The target is a STAS/SEC14 domain-containing protein from Thalassovita.

Target sequence: MTVSFKILAKEDIVYFRYSGHIRAGETKALLAELTVDPDYHPKLQQLADFTEVISVELDYAKAMQAMRTTLAELKQVDYPPTPIYLAPTDVAMSFAKMICHLWDGLPMPQPIICETTDEALRFLDDPDGTLRQVISSPLLH

Starting nanobody binder, numbered sequentially along the chain: EVQLVESGGGLVQTGDSLRLSCAASGSNIGLFDMAWFRQAPGKQRELVARVFIDGSTNYADFAKVRFTISRDTAKQTVYLQMSSLRPEDTAVYYCAVVSIFSKYWGQGTQVTVSS

Structure prediction before any mutation:
Amino acid sequence: MTVSFKILAKEDIVYFRYSGHIRAGETKALLAELTVDPDYHPKLQQLADFTEVISVELDYAKAMQAMRTTLAELKQVDYPPTPIYLAPTDVAMSFAKMICHLWDGLPMPQPIICETTDEALRFLDDPDGTLRQVISSPLLH
Amino acid sequence: EVQLVESGGGLVQTGDSLRLSCAASGSNIGLFDMAWFRQAPGKQRELVARVFIDGSTNYADFAKVRFTISRDTAKQTVYLQMSSLRPEDTAVYYCAVVSIFSKYWGQGTQVTVSS
């Protein structure tokens, strides 16, 4: 799977790892799994790690635009904290900016794009270093 | 604010069928994915079934043959049709709005299946 998540319930953080060739269908399946996870709630702090993204498929932008249209029609949302994106490569930065543009004009927090793990961690509450260990791990479980 | 009220629970025997209803108010449920969960005493709440905004459905393995989720947006109601009930289906059943930006729970309805 090119997208995965781990909820750090004690830290109140959800970490997303994107890798390889990103497709909209895998992201849709991940979000469907996330939203029914007992530990998930909309106010989780979010870190989206784009470090290992190689490419984004053409149909991804269309699927995200459809999601944007649906979200613009919702009037009852629990606004999340400002999402943090980790984008240390040129490809990751391009992907992060595309996602930010998708959110532009919605009543949602604009994500913060960071180029290093240390920069990203300054925005998140990780006093025991659990998230840092997860970011460094090649496998999420 | 979305309010969810479950009904239709009760005491039934093994092999019986039961239909749970979830009446929603406060927002159009057609804008959300909706789900049924259950929680047996001393266990974590677990997904039973969900219906996505596009009308497609997904089921836990224990439910996919015996249970059917459906949604009537005109009546603002979500249903769980349960058949071939077993004692291990005994739990409190919860209706929920489940989306990335909204999560709301009903109060639950008790289903008890005797042998």

All structures and changes in binding described here are predicted, not measured.

## Design 1

Per the model, isoleucine in place of the binder's Phe32, with arginine in place of both Ser99 and Lys103, probably lowers affinity sharply. Originally, Phe32 rests against target Leu74, while Lys103 hydrogen-bonds to the target backbone at Thr35, Asp37 and Tyr40. The variant cannot be placed reliably, so the cause is unclear. The starting binder remains the reference, the best design so far.

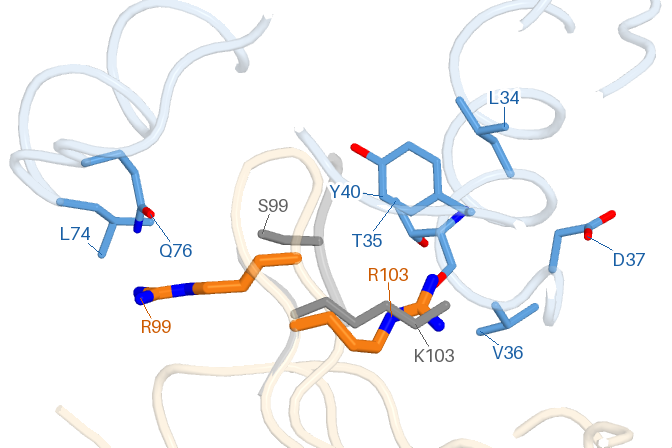
Arginine in place of Lys103 and Ser99, with old side chains gray, new ones orange, and target residues, including Thr35, Asp37 and Tyr40, blue. Here and below, any dashes link polar atoms that lie close in one sampled model; the text follows the consensus of the predictions, so the two can differ.

## Design 2

The binder bearing valine in place of Leu31 is predicted to outperform the reference. This CDR1 side chain trades target Leu74 for Ala72 and Gln76. Binder Phe32 gains contact with target Glu73, and the backbone of binder Val98 hydrogen-bonds to target Thr35. The shorter side chain may let the loops settle better against the helices. This design becomes the reference.

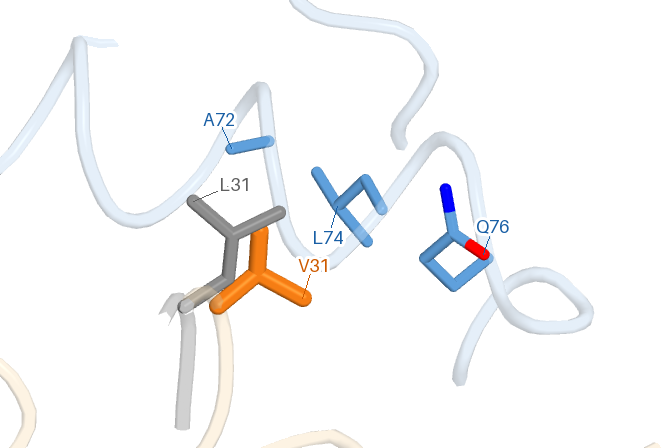
Valine in place of Leu31, with target Ala72, Leu74 and Gln76.

## Design 3

With methionine in place of Phe101 and aspartate in place of Tyr104, binding is expected to fall far below the reference. In CDR3, Phe101 lies against a largely nonpolar target patch including Leu74, Pro80 and Met108, whereas Tyr104 only grazes target Val77. Losing the Phe101 ring is a plausible cause, but the mutations are not separated and no dependable complex emerges.

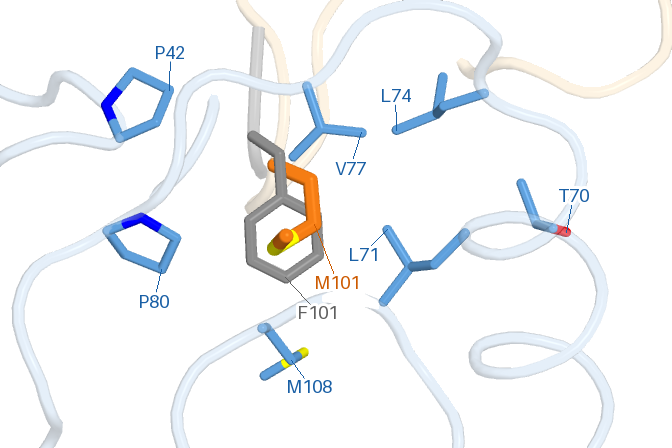
Methionine in place of Phe101, with target Leu74, Pro80 and Met108.

## Design 4

The model suggests that tyrosine in place of Phe32 and leucine in place of Val98 greatly lower affinity. In the reference, Phe32 meets target Glu73 and Gln76, and Val98 sits against target Val36. Both mutations add bulk, but without a reliable structure neither can be singled out.

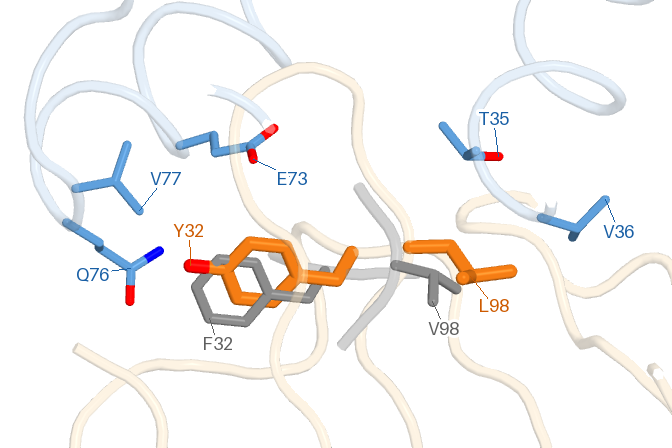
Tyrosine in place of Phe32 and leucine in place of Val98, with target Val36, Glu73 and Gln76.

## Design 5

The binder bearing asparagine in place of Val98 is predicted to perform like the reference. Asn98 touches target Thr35 but gives up the backbone hydrogen bond to it and the contact with target Val36. Binder Lys103 also loses hydrogen bonds, while binder Tyr104 gains packing against target Val77. The contacts do not readily explain the tie, and valine stays.

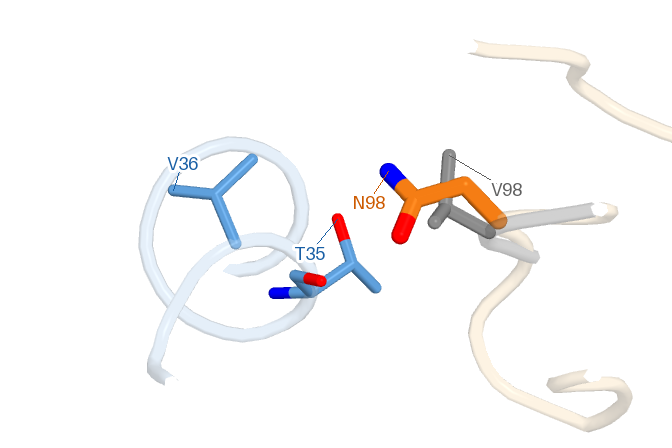
Asparagine in place of Val98, with target Thr35 and Val36.

## Design 6

With tyrosine in place of Val98, binding is expected to decrease relative to the reference. The ring contacts target Thr35 and Val36, but the backbone hydrogen bond disappears and CDR1 contacts shift. Since asparagine loses that bond without penalty, bulk is the likelier problem.

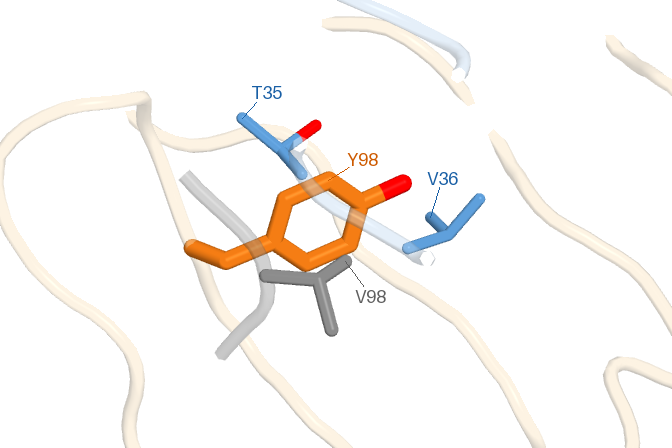
Tyrosine in place of Val98, with target Thr35 and Val36.

## Design 7

Per the model, arginine in place of Ser99 and isoleucine in place of Ser102 probably reduce affinity severely. Ser99 has little target contact, while Ser102 hydrogen-bonds to target Glu73 through both backbone and side chain. Isoleucine lacks the hydroxyl, and either larger residue could crowd CDR3, though there is no trustworthy structure to check.

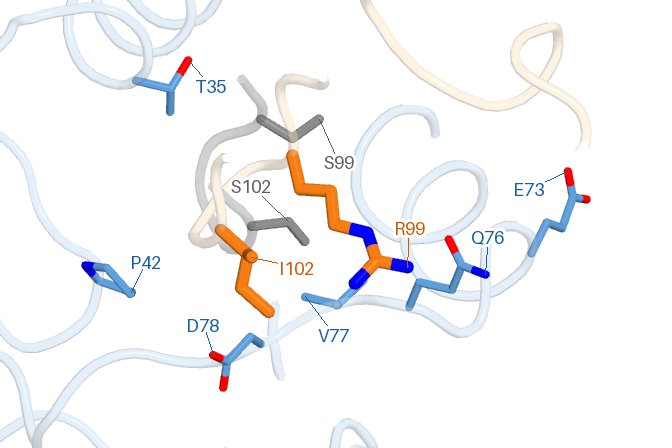
Isoleucine in place of Ser102 and arginine in place of Ser99, with target Thr35 and Glu73.

## Design 8

The binder bearing threonine in place of Arg50, aspartate in place of Val98 and glycine in place of Ser99 is predicted to underperform the reference by a wide margin. From CDR2, Arg50 hydrogen-bonds to the backbone of target Ala32 and lies against target Val36. Threonine may be too short for this, and aspartate puts charge near a nonpolar contact. Both ideas are tentative, as the variant's placement is unresolved.

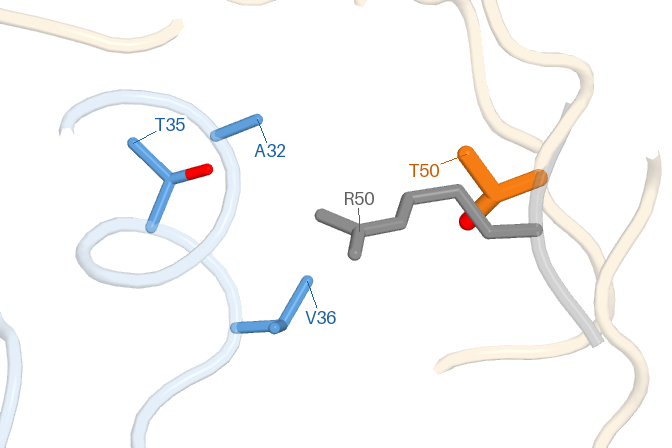
Threonine in place of Arg50, with target Ala32, Thr35 and Val36.

## Design 9

Once tyrosine stands in place of Ser102, binding is expected to weaken relative to the reference. Hydrogen bonds to target Glu73 give way to packing against target Leu74 and Gln76, and binder Ser27 loses its hydrogen bond to that glutamine. The new packing apparently cannot replace the polar contacts of a small serine.

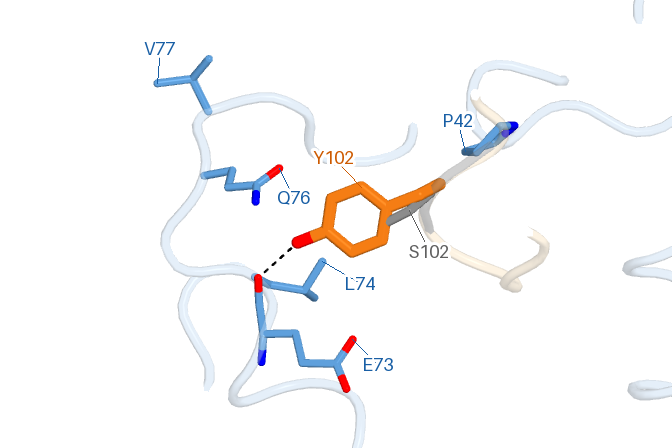
Tyrosine in place of Ser102, with target Glu73, Leu74 and Gln76.

## Design 10

The model indicates that isoleucine in place of Phe101 and glycine in place of Tyr104 lower affinity steeply. No reliable complex results. Branched isoleucine may fit poorly where the flat ring covers target Leu74, Pro80 and Met108, but as in Design 3, removing Tyr104 could also matter.

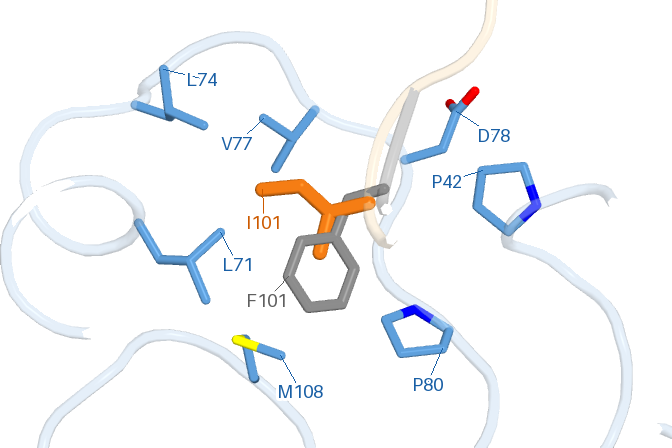
Isoleucine in place of Phe101, with target Leu74, Pro80 and Met108.

## Design 11

The binder bearing arginine in place of Ile53 and phenylalanine in place of Ile100 is predicted to outperform the reference. In CDR2, position 53 exchanges packing against target Thr69 for a salt bridge with target Glu73. Phe100 keeps isoleucine's contact with target Leu31 and backbone hydrogen bond to target Tyr40, and now packs against target Leu34, Tyr40 and Gln46 instead of Thr35. Charge pairing and broader packing may both help. Both mutations enter the reference.

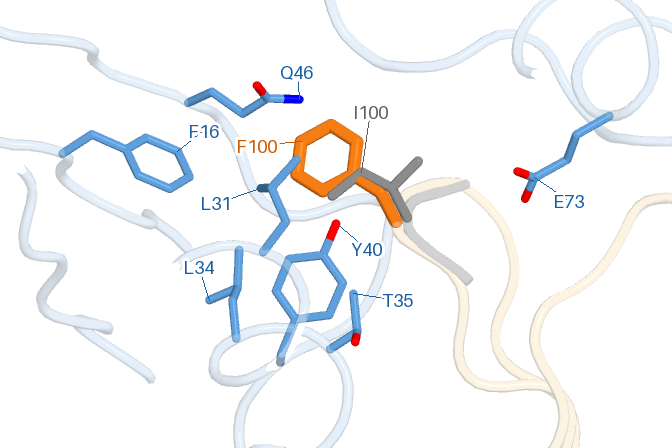
Phenylalanine in place of Ile100, with target Leu31, Leu34, Tyr40 and Gln46.

## Design 12

With lysine in place of both Ser27 and Ser99, and glutamate in place of Asp54, binding is expected to drop far below the reference. Beforehand, Ser27 hydrogen-bonds to target Gln76, while Asp54 and Ser99 only brush the target. Longer side chains may not fit, but the variant has no convincing bound arrangement to show where.

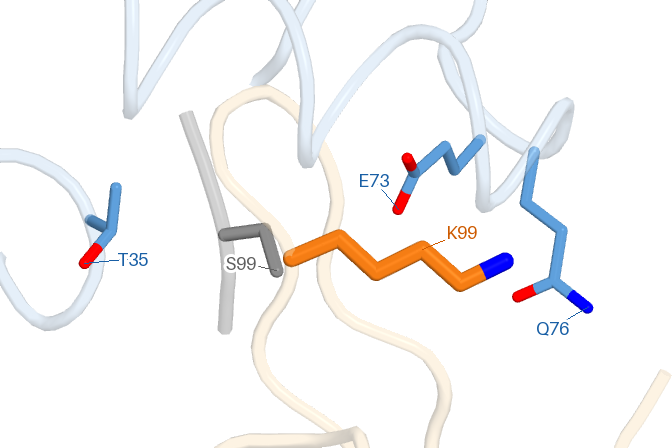
Lysine in place of Ser99, with target Thr35, Glu73 and Gln76.

## Design 13

Per the model, isoleucine in place of Val31, tyrosine in place of Phe32 and asparagine in place of Met34 probably boost affinity. In CDR1, Ile31 keeps target Ala72 and Glu73 but loses Gln76, and Tyr32 keeps target Glu73 but loses Val77. Position 34 has no steady contact before or after. Binder Ser99 gains a hydrogen bond to target Glu73, so the benefit may be indirect. All three mutations join the reference.

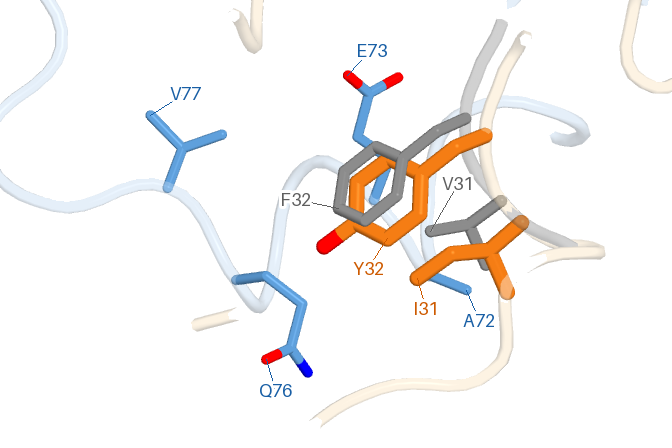
Isoleucine in place of Val31 and tyrosine in place of Phe32, with target Ala72, Glu73, Gln76 and Val77.

## Design 14

The binder bearing glycine in place of Ser99 is predicted to fall far short of the reference. The hydrogen bond to target Glu73 vanishes, leaving only glancing contact with target Thr35 and Tyr40. This single mutation isolates the serine's importance, which may reflect both its hydroxyl and a backbone less flexible than glycine's.

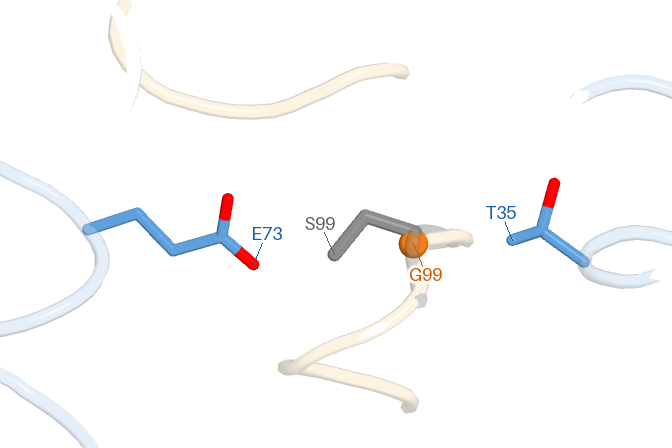
Glycine in place of Ser99, with target Thr35 and Glu73.

## Design 15

With tyrosine in place of Phe100 and tryptophan in place of Tyr104, binding is expected to decline relative to the reference. Tyr100 hydrogen-bonds to target Gln46 and reaches target Trp103, but loses packing against target Tyr40 and Gln46. Trp104 meets target Val77. Meanwhile CDR1 loses contacts with target Ala72, Glu73 and Gln76, which may outweigh these gains.

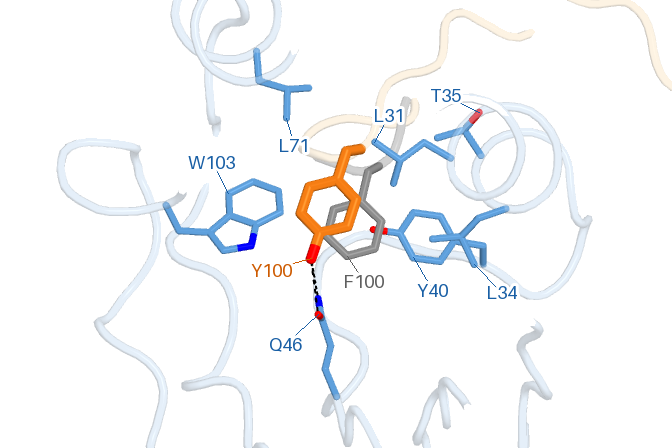
Tyrosine in place of Phe100, with target Tyr40, Gln46 and Trp103.

## Design 16

The model suggests that glutamine in place of Arg50, asparagine in place of Asp54 and leucine in place of Ser99 cut affinity drastically. In the reference, Arg50 hydrogen-bonds to target Ala32 and Thr35, Asp54 forms a salt bridge with target Lys28, and Ser99 bonds to target Glu73. Removing both charges and the hydroxyl plausibly undoes these links, although the variant cannot be positioned with confidence.

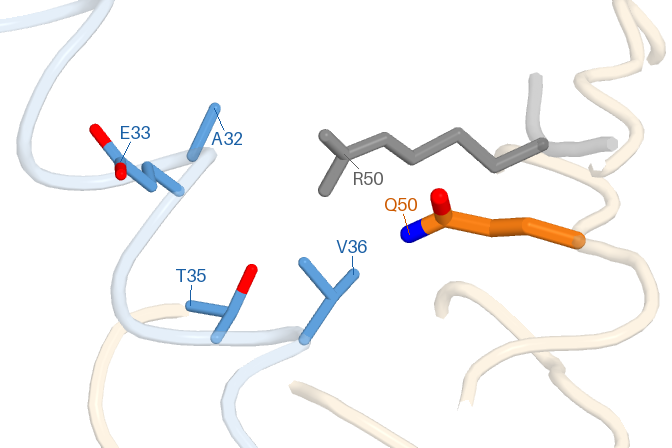
Glutamine in place of Arg50, with target Ala32 and Thr35.

## Design 17

The binder bearing phenylalanine in place of Val98, threonine in place of Ser99 and histidine in place of Tyr104 is predicted to trail the reference badly. Phe98 packs against target Thr35 and Val36, and His104 against target Gln76. Despite its hydroxyl, Thr99 touches target Thr70 instead of bonding to Glu73. That loss and the bulk at position 98 may both contribute.

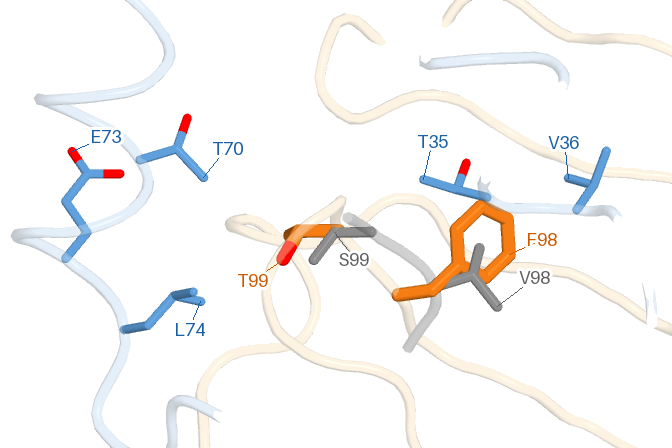
Threonine in place of Ser99 and phenylalanine in place of Val98, with target Thr35, Val36, Thr70 and Glu73.

## What the predictions favor

Design 13 is the best overall, with far better predicted binding than the start and an interface modelled with moderate confidence. It carries the new residues Ile31, Tyr32, Asn34, Arg53 and Phe100.

Final sequence: EVQLVESGGGLVQTGDSLRLSCAASGSNIGIYDNAWFRQAPGKQRELVARVFRDGSTNYADFAKVRFTISRDTAKQTVYLQMSSLRPEDTAVYYCAVVSFFSKYWGQGTQVTVSS

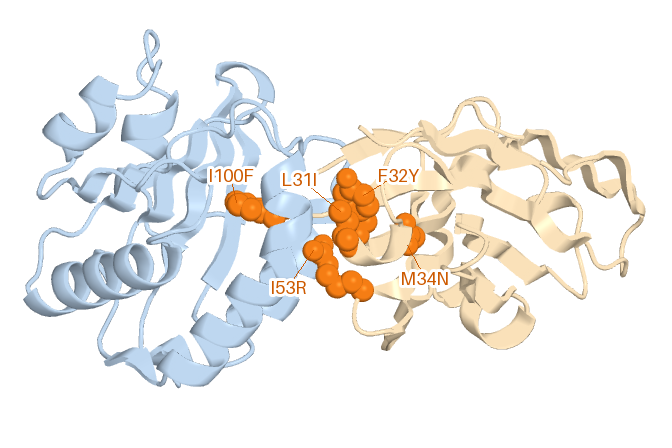
The final complex, with the target pale blue, the binder pale orange and side chains that differ from the start as orange spheres.

The predictions favor phenylalanines at binder positions 100 and 101, the first against target Leu31, Leu34 and Tyr40, the second against target Leu74, Trp103 and Met108, although neither is tested alone. Framework Phe37 and Leu47, never varied, cover target Val36.

They also favor polar partners for target Glu73: serines at 99 and 102, each supported by a single mutation, and Arg53, with Ile31 and Tyr32 packed alongside. Binder Arg50 and Lys103 reach the target backbone, Asp54 pairs with target Lys28, and Ser27 bonds to target Gln76.

The changes to avoid are aromatic bulk at 98 or 102 and, above all, replacement of Ser99, since every design lacking it is predicted to bind far more weakly than its reference.